Antibody variants against a Bacillales DUF4183 domain-containing protein

This site asks an antibody to deal with several kinds of chemistry at once. Its loops expose a leucine, a proline and a phenylalanine among backbone groups that need hydrogen bonds if they are buried, and the neighbouring strands set a valine beside charged side chains. The target is a DUF4183 domain-containing protein from Bacillales, and the binder is an antibody Fv. All structures and binding effects described here are computed, and none is measured.

The target sequence is: MINTPKRLYVNLPGTTITTAYTVPALTTTIVKNIHIANNTSVVSTVTIHLVPFGQTAANSNKIIASYPVKPNDSISVDLSSVLHSGDTIQVSQGTASAISVYISGVECV

The starting heavy and light chains are: VH: QVQLQESGPGLVKPSQTLSLTCSFSGFSLSSNEYAVGWIRQPSGKGLEWLAYIIYEDQKRYNPSLKSRLTISKDTSKNQVSLKITSVTAADTAVYFCARNYHSIIDYWGQGTLVTVSS VL: DIQMTQSTSSLSASVGDRVTITCRASQRIDRFLAWYQQKPGKAVKLLIYYASNLQSGVPSRFSGSGSGTDYTLTISSLQQEDFATYFCQQYDSRPFTFGQGTKLEIK

Co-folded model of the target and the binder:
């Protein structure tokens, strides 16, 4: 088994749910950290799903649910979440262009 | 439409290196949703997974054969190659290449027979 | 490694029969199981994945079932073109492993 530390996603998510990362073929991904920062002077929310292959984003796969991030502040969430080939990380924020998200993990082949 | 085709030498002498090429169409290994691998079947026996390669050149080998196997790809030519060194009669088999969509083998080639004989 | 066992190596049946082929895993594989059809000189064909999902283009007379360690492939009304070797594969844990196959012969 080959384990590769990897930057899974770095961006400003949209206000509608979008796919941040898709697990490659024959790969298991361990999501290790999600770092979230609010770049504005107003509160904005962040929503993150870990979606099994063949499903859509829904309450059953939501792991961060409209969490409010204070102005000019950040949070860091440590994880050991297992994703299989075809699973996705999907993200959104409540306020356009406010929240940046950096997701780190390990791809195991 | 997805197709995979194996080509190989047919006959290889013991102790030599067996080289196989899989040429495929209808998909690309520049996409992270696919992998291509090699499976073999000795006459009248079961299937044995040998190796696979995915996008970004990540690869995995069957541990029992790892020291003798090398898998590589040429993404621009849609080809995957397998080399098996130091062959013996035990390496006589039909060799298949196959595509994985995520974790599922959804397309196989028709196979190519390789015989190891003096 | 997870051993996949198909206890029947050969099975004879007539056109129109219902046929069931079984596959057992040495440990729980949580429905990560595929069924394949192999005919001489032809590319192997995926029939069923995730224990029961029919692959596109596969006739509806094929179906799969099972959970845990015990899985079955069923052909509801055997056709002449269905004589072949059928084998299962687990894809729960690496290395992914195959059953030894069940040869279906038409009387």
């Amino acid at each position: 088994m080959i384990n590769t530390p990897k930057r899974l996603y770095v961006n400003l998510p949209g206000t509608t749910i979008t796919t941040a990362y898709t697990v490659p073929a024959l790969t298991t991904t361990i999501v290790k950290n999600i770092h979230i920062a609010n770049n504005t002077s107003v509160v904005s929310t962040v929503t993150i799903h870990l979606v099994p292959f063949g499903q859509t984003a829904a309450n059953s796969n939501k792991i961060i649910a409209s969490y409010p991030v204070k102005p000019n502040d950040s949070i860091s969430v440590d994880l050991s979440s297992v994703l299989h080939s075809g699973d996705t990380i999907q993200v959104s924020q409540g306020t356009a262009s406010a929240i940046s998200v950096y997701i780190s993990g390990v791809e195991c082949v | 439409q997805v197709q995979l085709q194996e080509s190989g030498p047919g006959l290889v002498k013991p102790s030599q290196t067996l080289s196989l090429t899989c040429s495929f169409s209808g998909f690309s290994l520049s996409s992270n949703e696919y992998a291509v691998g090699w499976i073999r079947q000795p006459s009248g026996k079961g299937l044995e997974w040998l190796a696979y390669i995915i996008y970004e050149d990540q690869k995995r080998y069957n541990p029992s054969l790892k020291s003798r196997l090398t898998i590589s790809k040429d993404t621009s030519k849609n080809q995957v190659s397998l080399k098996i060194t130091s062959v013996t009669a035990a390496d006589t088999a039909v060799y298949f290449c196959a595509r994985n969509y995520h974790s599922i083998i959804d397309y196989w080639g028709q196979g190519t027979l390789v015989t190891v004989s003096s | 490694d997870i051993q996949m066992t198909q206890s029947t190596s050969s099975l004879s049946a007539s056109v129109g029969d219902r046929v069931t082929i079984t596959c057992r895993a040495s440990q729980r594989i949580d429905r990560f199981l595929a069924w394949y059809q192999q005919k001489p000189g032809k590319a192997v064909k995926l029939l069923i994945y995730y224990a029961s999902n029919l692959q596109s283009g596969v006739p509806s007379r094929f179906s799969g079932s099972g959970s845990g360690t015990d899985y079955t492939l069923t052909i509801s009304s055997l056709q002449q073109e269905d004589f072949a070797t059928y084998f299962c594969q687990q894809y729960d844990s690496r290395p992914f492993t195959f059953g030894q196959g069940t040869k279906l012969e038409i009387k």

Numbering runs sequentially along each chain and follows no antibody scheme. Binder residues are marked heavy or light. At the start, heavy Ala35, Tyr52, Ile54 and Asn100 surround target Leu26 together with light Phe96, while the heavy CDR3 loop reaches across to target Phe53. Each mutant is made from and compared with the reference, meaning the best design so far.

The first mutant changes heavy tyrosine 52 to threonine, in CDR2, where the ring rests against target Leu26. This binder is predicted to match the reference, so the tyrosine stays. Threonine still reaches the leucine, and heavy Arg60 picks up a contact with target Val109. This side of the pocket apparently does not require a large ring.

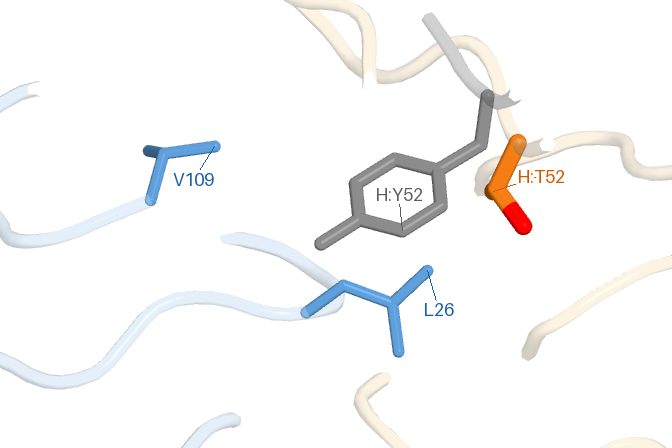
Heavy tyrosine 52 to threonine, with the old side chain in gray, the new one in orange, and target Leu26 and Val109 in blue. Dashes in these pictures mark polar contacts in a single prediction; the text follows the consensus of the predictions, so the two can differ.

Next comes heavy alanine 35 to leucine, in CDR1, where the alanine methyl touches target Leu26. For predicted binding, the substitution is severely detrimental, and it is dropped. The mutant cannot be placed reliably on the target, so there are no new contacts to read. The likely trouble is that the larger side chain takes up room that the target's leucine needs.

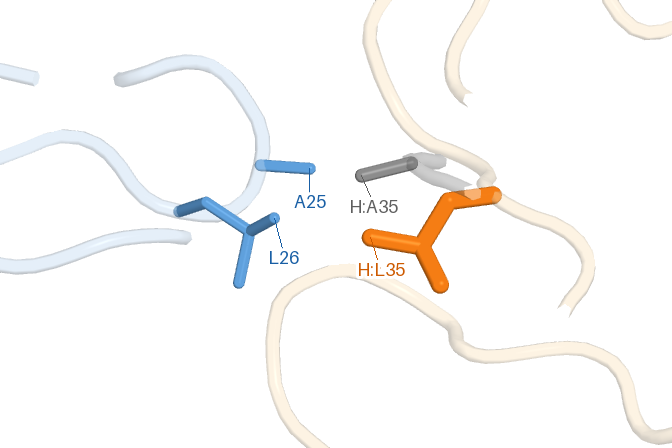
Heavy alanine 35 to leucine, with target Ala25 and Leu26.

Heavy glutamine 58 to lysine alters a CDR2 residue that lies against target Val109. With lysine, the binder is expected to grip the target better, and it becomes the reference. The new side chain keeps the valine contact and forms a salt bridge with target Glu107. The charge pairing may help, as may the longer run of methylene groups beside the valine.

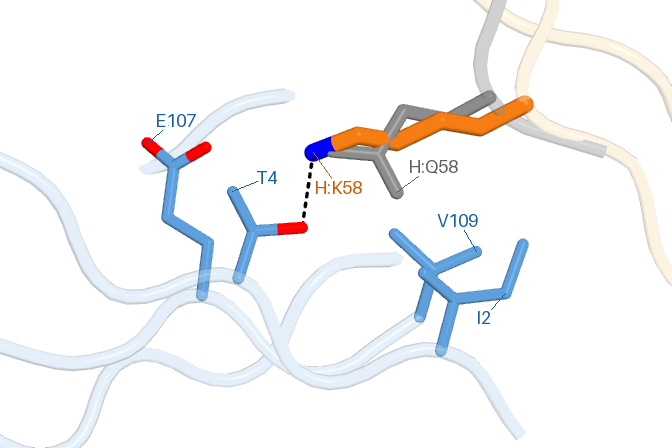
Heavy glutamine 58 to lysine, with target Ile2, Thr4, Glu107 and Val109.

In CDR3, heavy asparagine 100 to arginine replaces another neighbour of target Leu26. With arginine installed, the model gives a far inferior binder, and asparagine is retained. No dependable arrangement of the complex emerges. A long, charged side chain is probably hard to accommodate beside an enclosed leucine, where it would have little space and little water.

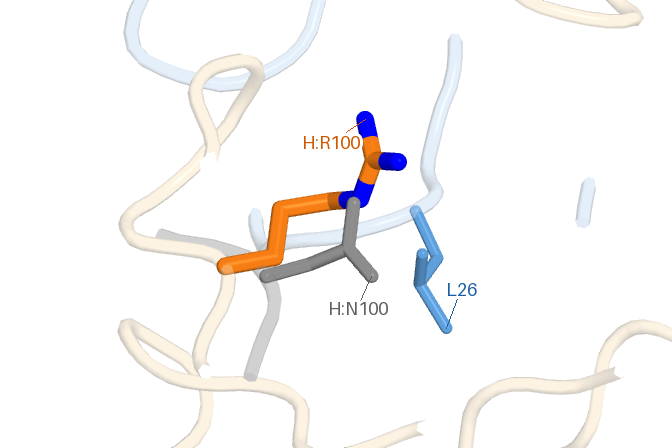
Heavy asparagine 100 to arginine, with target Leu26.

A double mutant combines heavy asparagine 100 to isoleucine with light aspartate 92 to asparagine. The heavy asparagine touches target Leu26, whereas the light CDR3 aspartate has no lasting contact with the target. The complex is computed to be about as tight as the reference, and neither substitution is kept. Heavy Ile100 still meets the leucine, and light Asn92 remains unengaged. A compact nonpolar residue thus seems acceptable at heavy position 100, although it is not tested alone.

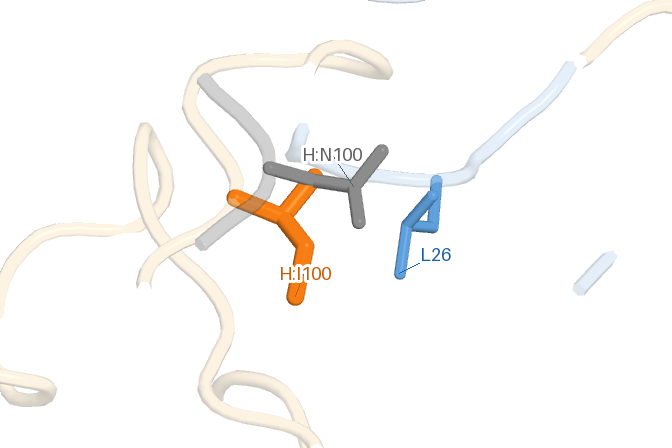
Heavy asparagine 100 to isoleucine, with target Leu26.

Another pairing is heavy tyrosine 34 to glutamine with heavy asparagine 100 to histidine. The CDR1 tyrosine only grazes target Ala25, and the asparagine sits against target Leu26. This binder is predicted to underperform the reference and is set aside. Both new residues keep their predecessors' contacts, which leaves the loss unexplained. The histidine ring may fit awkwardly, or the tyrosine may support the shape of its loop, but the two effects cannot be separated.

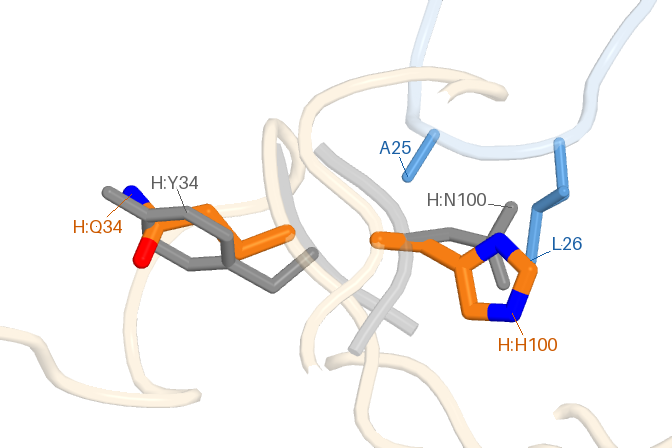
Heavy asparagine 100 to histidine and heavy tyrosine 34 to glutamine, with target Ala25 and Leu26.

Heavy histidine 102 to valine changes a CDR3 residue that lies across target Phe53, Ser85 and Gly86. The histidine hydrogen bonds to the backbone of that glycine, and its own backbone pairs with that of target Leu26. In the calculation the substitution is neutral, so the reference stands. Valine preserves the packing and the backbone pairing but gives up the bond to the glycine. That bond probably contributes little on balance, as often happens when a polar group must shed water to make one.

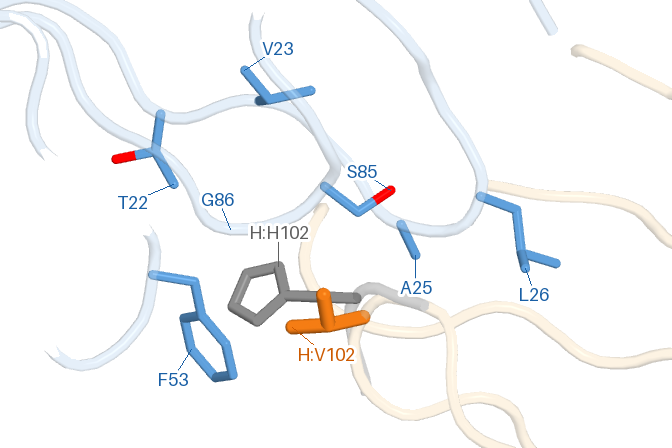
Heavy histidine 102 to valine, with target residues including Leu26, Phe53, Ser85 and Gly86.

The next mutant joins heavy asparagine 32 to isoleucine with heavy histidine 102 to phenylalanine. The CDR1 asparagine touches target Pro24 and pairs backbone to backbone with target Ala25, while the histidine has the contacts just described. With both substitutions, the binder is predicted to grip far better, and it becomes the reference. Heavy Ile32 keeps the old contacts and adds target Thr22. Heavy Phe102 loses the hydrogen bond to the glycine, keeps the rest, and extends to target Thr22 and Pro24. Two nonpolar side chains now converge on one patch, and burying it plausibly explains the gain, though the credit belongs to the pair.

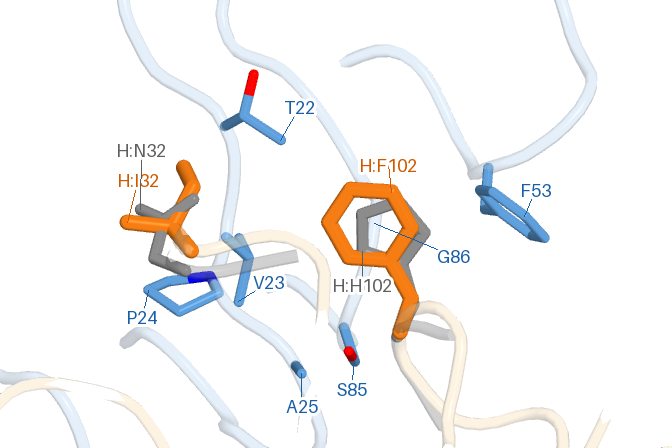
Heavy histidine 102 to phenylalanine and heavy asparagine 32 to isoleucine, with target residues including Thr22, Pro24, Ala25 and Phe53.

Heavy tyrosine 101 to tryptophan enlarges a CDR3 ring that leans on target Phe53. With tryptophan in place, the modelled binder is equivalent, and tyrosine is kept. The indole touches the same phenylalanine and finds no further partner, so its extra surface seems to go unused.

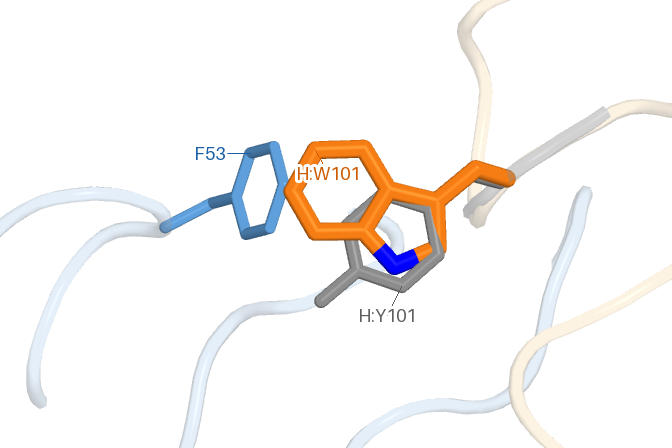
Heavy tyrosine 101 to tryptophan, with target Phe53.

Heavy phenylalanine 102 to histidine is then tried together with heavy serine 103 to leucine. The phenylalanine covers target Thr22, Pro24, Phe53, Ser85 and Gly86, and the serine just brushes target Leu26 and Ser85. This complex is predicted to hold less tightly than the reference, and both substitutions are discarded. Histidine makes hydrogen bonds to target Ser85 and Gly86, and leucine settles against target Leu26 and Ser85. However, the ring no longer reaches target Thr22 or Pro24, and heavy Ile104 parts from target Phe53. The lost nonpolar contact may outweigh the additions, though the leucine could carry a cost of its own.

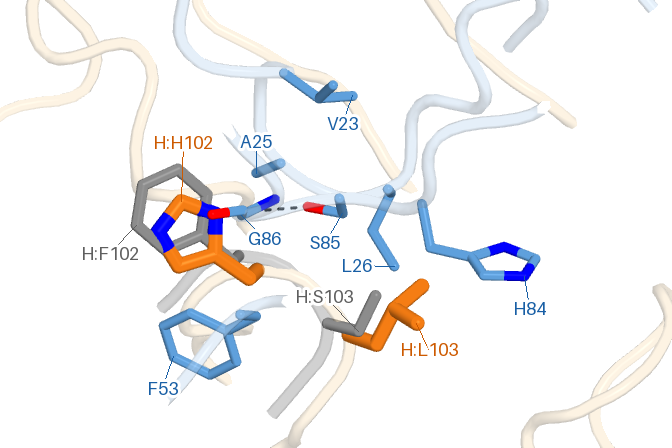
Heavy phenylalanine 102 to histidine and heavy serine 103 to leucine, with target residues including Leu26, Phe53, Ser85 and Gly86.

Heavy lysine 58 to methionine exchanges the residue that pairs with target Glu107 and lies along target Val109. The mutant is expected to match the reference, which keeps its lysine. Methionine has no salt bridge, but it holds the valine contact and adds target Ile2. Extra packing may make up for the charge, suggesting that a long, flexible side chain can serve here in either way.

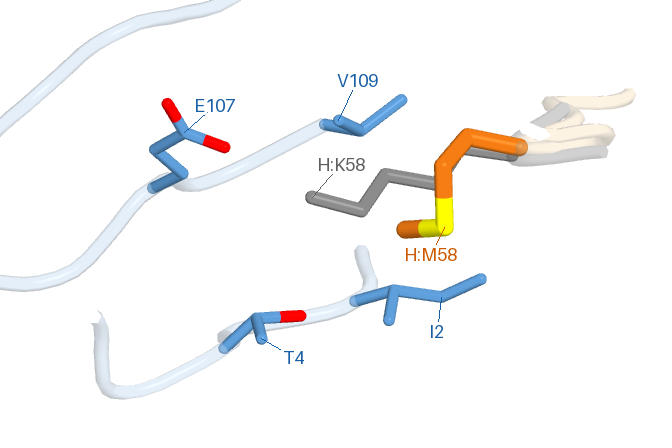
Heavy lysine 58 to methionine, with target Ile2, Thr4, Glu107 and Val109.

Further along CDR2 is heavy arginine 60 to isoleucine. In the reference, the arginine makes only glancing contact with target Met1 and Val109. The substitution is beneficial for computed binding, and this mutant becomes the reference. Isoleucine lies against target Leu26, heavy Ile54 regains its contact with that leucine, and light Tyr49 in the framework meets target Phe53. A branched hydrocarbon probably closes the pocket around the leucine better than a mobile, charged chain does.

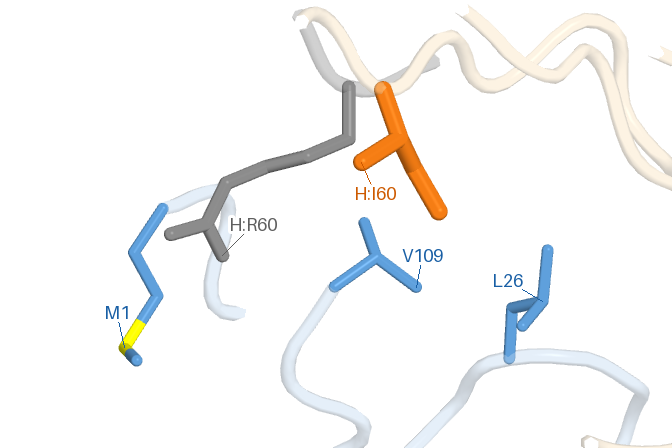
Heavy arginine 60 to isoleucine, with target Met1, Leu26 and Val109.

Heavy tyrosine 52 to histidine is combined with heavy isoleucine 104 to valine, at positions touching target Leu26 and Phe53 respectively. This binder is predicted to grip about as well as the reference and is not carried forward. Histidine maintains the leucine contact, but the shorter valine has no consistent partner, and light Tyr49 also leaves target Phe53. Those contacts look dispensable, perhaps because heavy Tyr101 and Phe102 already cover that ring.

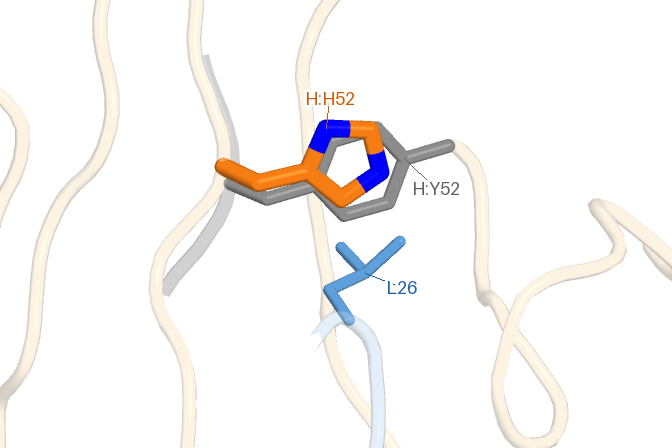
Heavy tyrosine 52 to histidine, with target Leu26.

Heavy alanine 35 to arginine returns to the methyl group beside target Leu26. With arginine installed, the prediction is a greatly inferior binder, so alanine stays. The modelled complex is too uncertain to assign contacts. Since leucine and arginine differ so much in polarity and both fare badly here, bulk is the likeliest common cause.

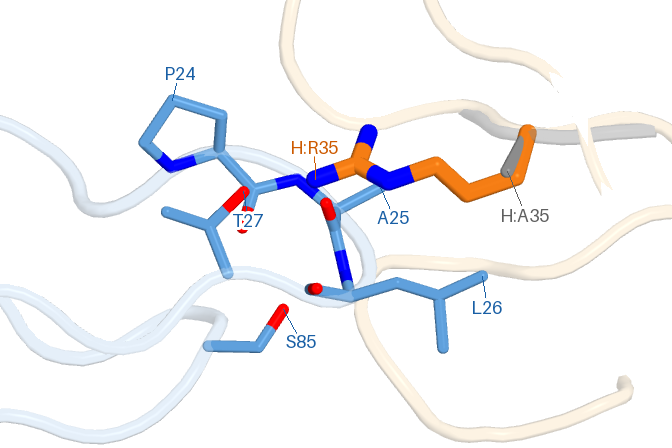
Heavy alanine 35 to arginine, laid onto the earlier design's pose, with target Pro24, Ala25, Leu26, Thr27 and Ser85.

Light phenylalanine 96 to isoleucine changes a CDR3 ring that borders target Leu26. The complex is computed to hold about as tightly as the reference, and phenylalanine remains. Isoleucine makes no persistent target contact. Also gone are the hydrogen bond from heavy Tyr55 to target Glu107, the backbone pairing of heavy Phe102 with target Leu26, and the contact of light Tyr49 with target Phe53. The contacts do not explain why these losses cost so little.

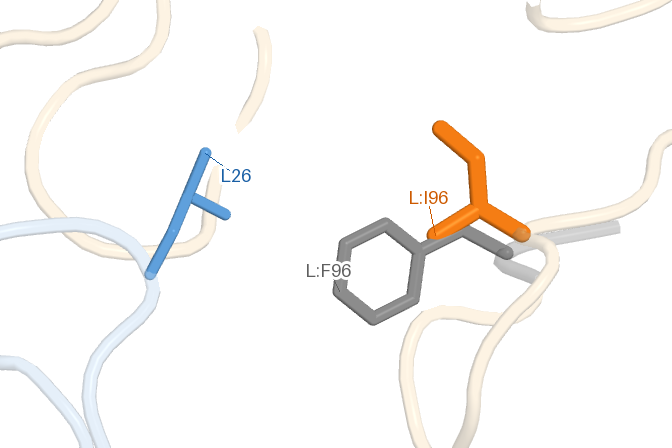
Light phenylalanine 96 to isoleucine, with target Leu26.

In the same loop, light arginine 94 to lysine replaces a residue that, in the reference, rests on target Val109 and hydrogen bonds to its backbone. The lysine binder is predicted to match the reference, and arginine is retained. Lysine touches target Leu26 and bonds to that backbone instead, while heavy Asn100 loses the leucine and light Tyr49 loses target Phe53. A flexible hydrogen bond donor here can apparently use either backbone site to similar effect.

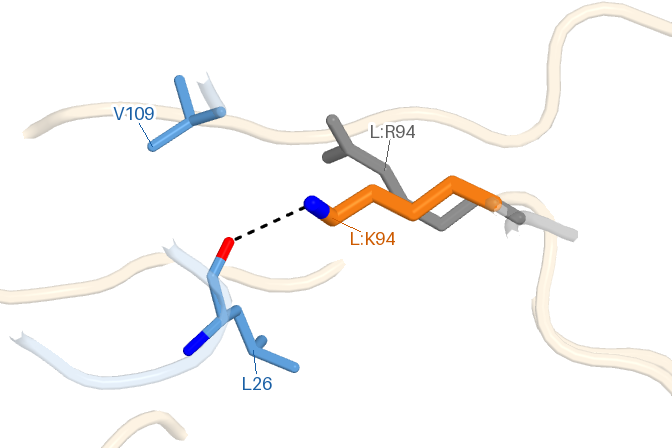
Light arginine 94 to lysine, with target Leu26 and Val109.

The best design overall carries four heavy chain substitutions: asparagine 32 to isoleucine, glutamine 58 to lysine, arginine 60 to isoleucine and histidine 102 to phenylalanine. Its light chain is unchanged. It is predicted to bind far better than the starting design, and its interface is modelled with confidence.

Its sequences are: VH: QVQLQESGPGLVKPSQTLSLTCSFSGFSLSSIEYAVGWIRQPSGKGLEWLAYIIYEDKKIYNPSLKSRLTISKDTSKNQVSLKITSVTAADTAVYFCARNYFSIIDYWGQGTLVTVSS VL: DIQMTQSTSSLSASVGDRVTITCRASQRIDRFLAWYQQKPGKAVKLLIYYASNLQSGVPSRFSGSGSGTDYTLTISSLQQEDFATYFCQQYDSRPFTFGQGTKLEIK

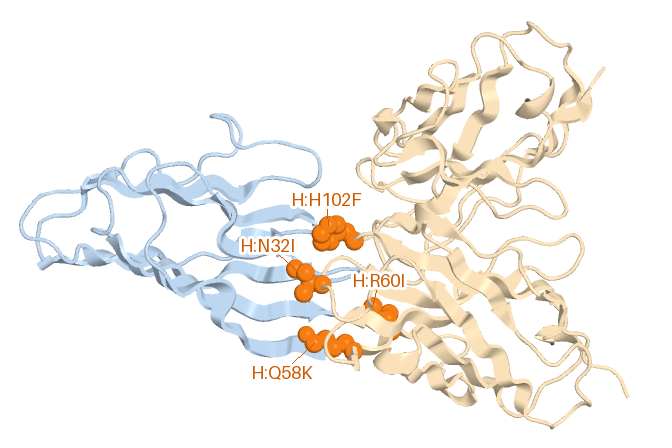
The whole final complex, with the target in pale blue, the binder in pale orange, and the side chains that differ from the start as orange spheres.

The predictions favor a binder that encloses target Leu26 in a largely nonpolar pocket while leaving it room. Heavy Ala35, Tyr52, Ile54, Ile60 and Asn100 line that pocket with light Phe96. Heavy position 35 does best small, heavy position 100 suits a compact residue such as asparagine or isoleucine, and heavy position 60 prefers isoleucine to arginine. Beside the pocket, the favored pairing is a branched aliphatic residue at heavy position 32 and a nonpolar ring at heavy position 102. Together they cover target Thr22 and Pro24, while their backbones bond to target Ala25 and Leu26.

On the strands, heavy position 58 favors a long side chain against target Val109, either lysine reaching target Glu107 or methionine reaching target Ile2. Heavy Tyr55 and Glu56 add polar contacts with target Lys6, though neither is varied. Heavy positions 52, 101 and 104 and light positions 94 and 96 tolerate the alternatives tried without predicted gain. What the predictions most clearly advise against is bulk at heavy position 35 and arginine at heavy position 100. They also give no reason to trade nonpolar coverage at heavy position 102 for extra hydrogen bonds.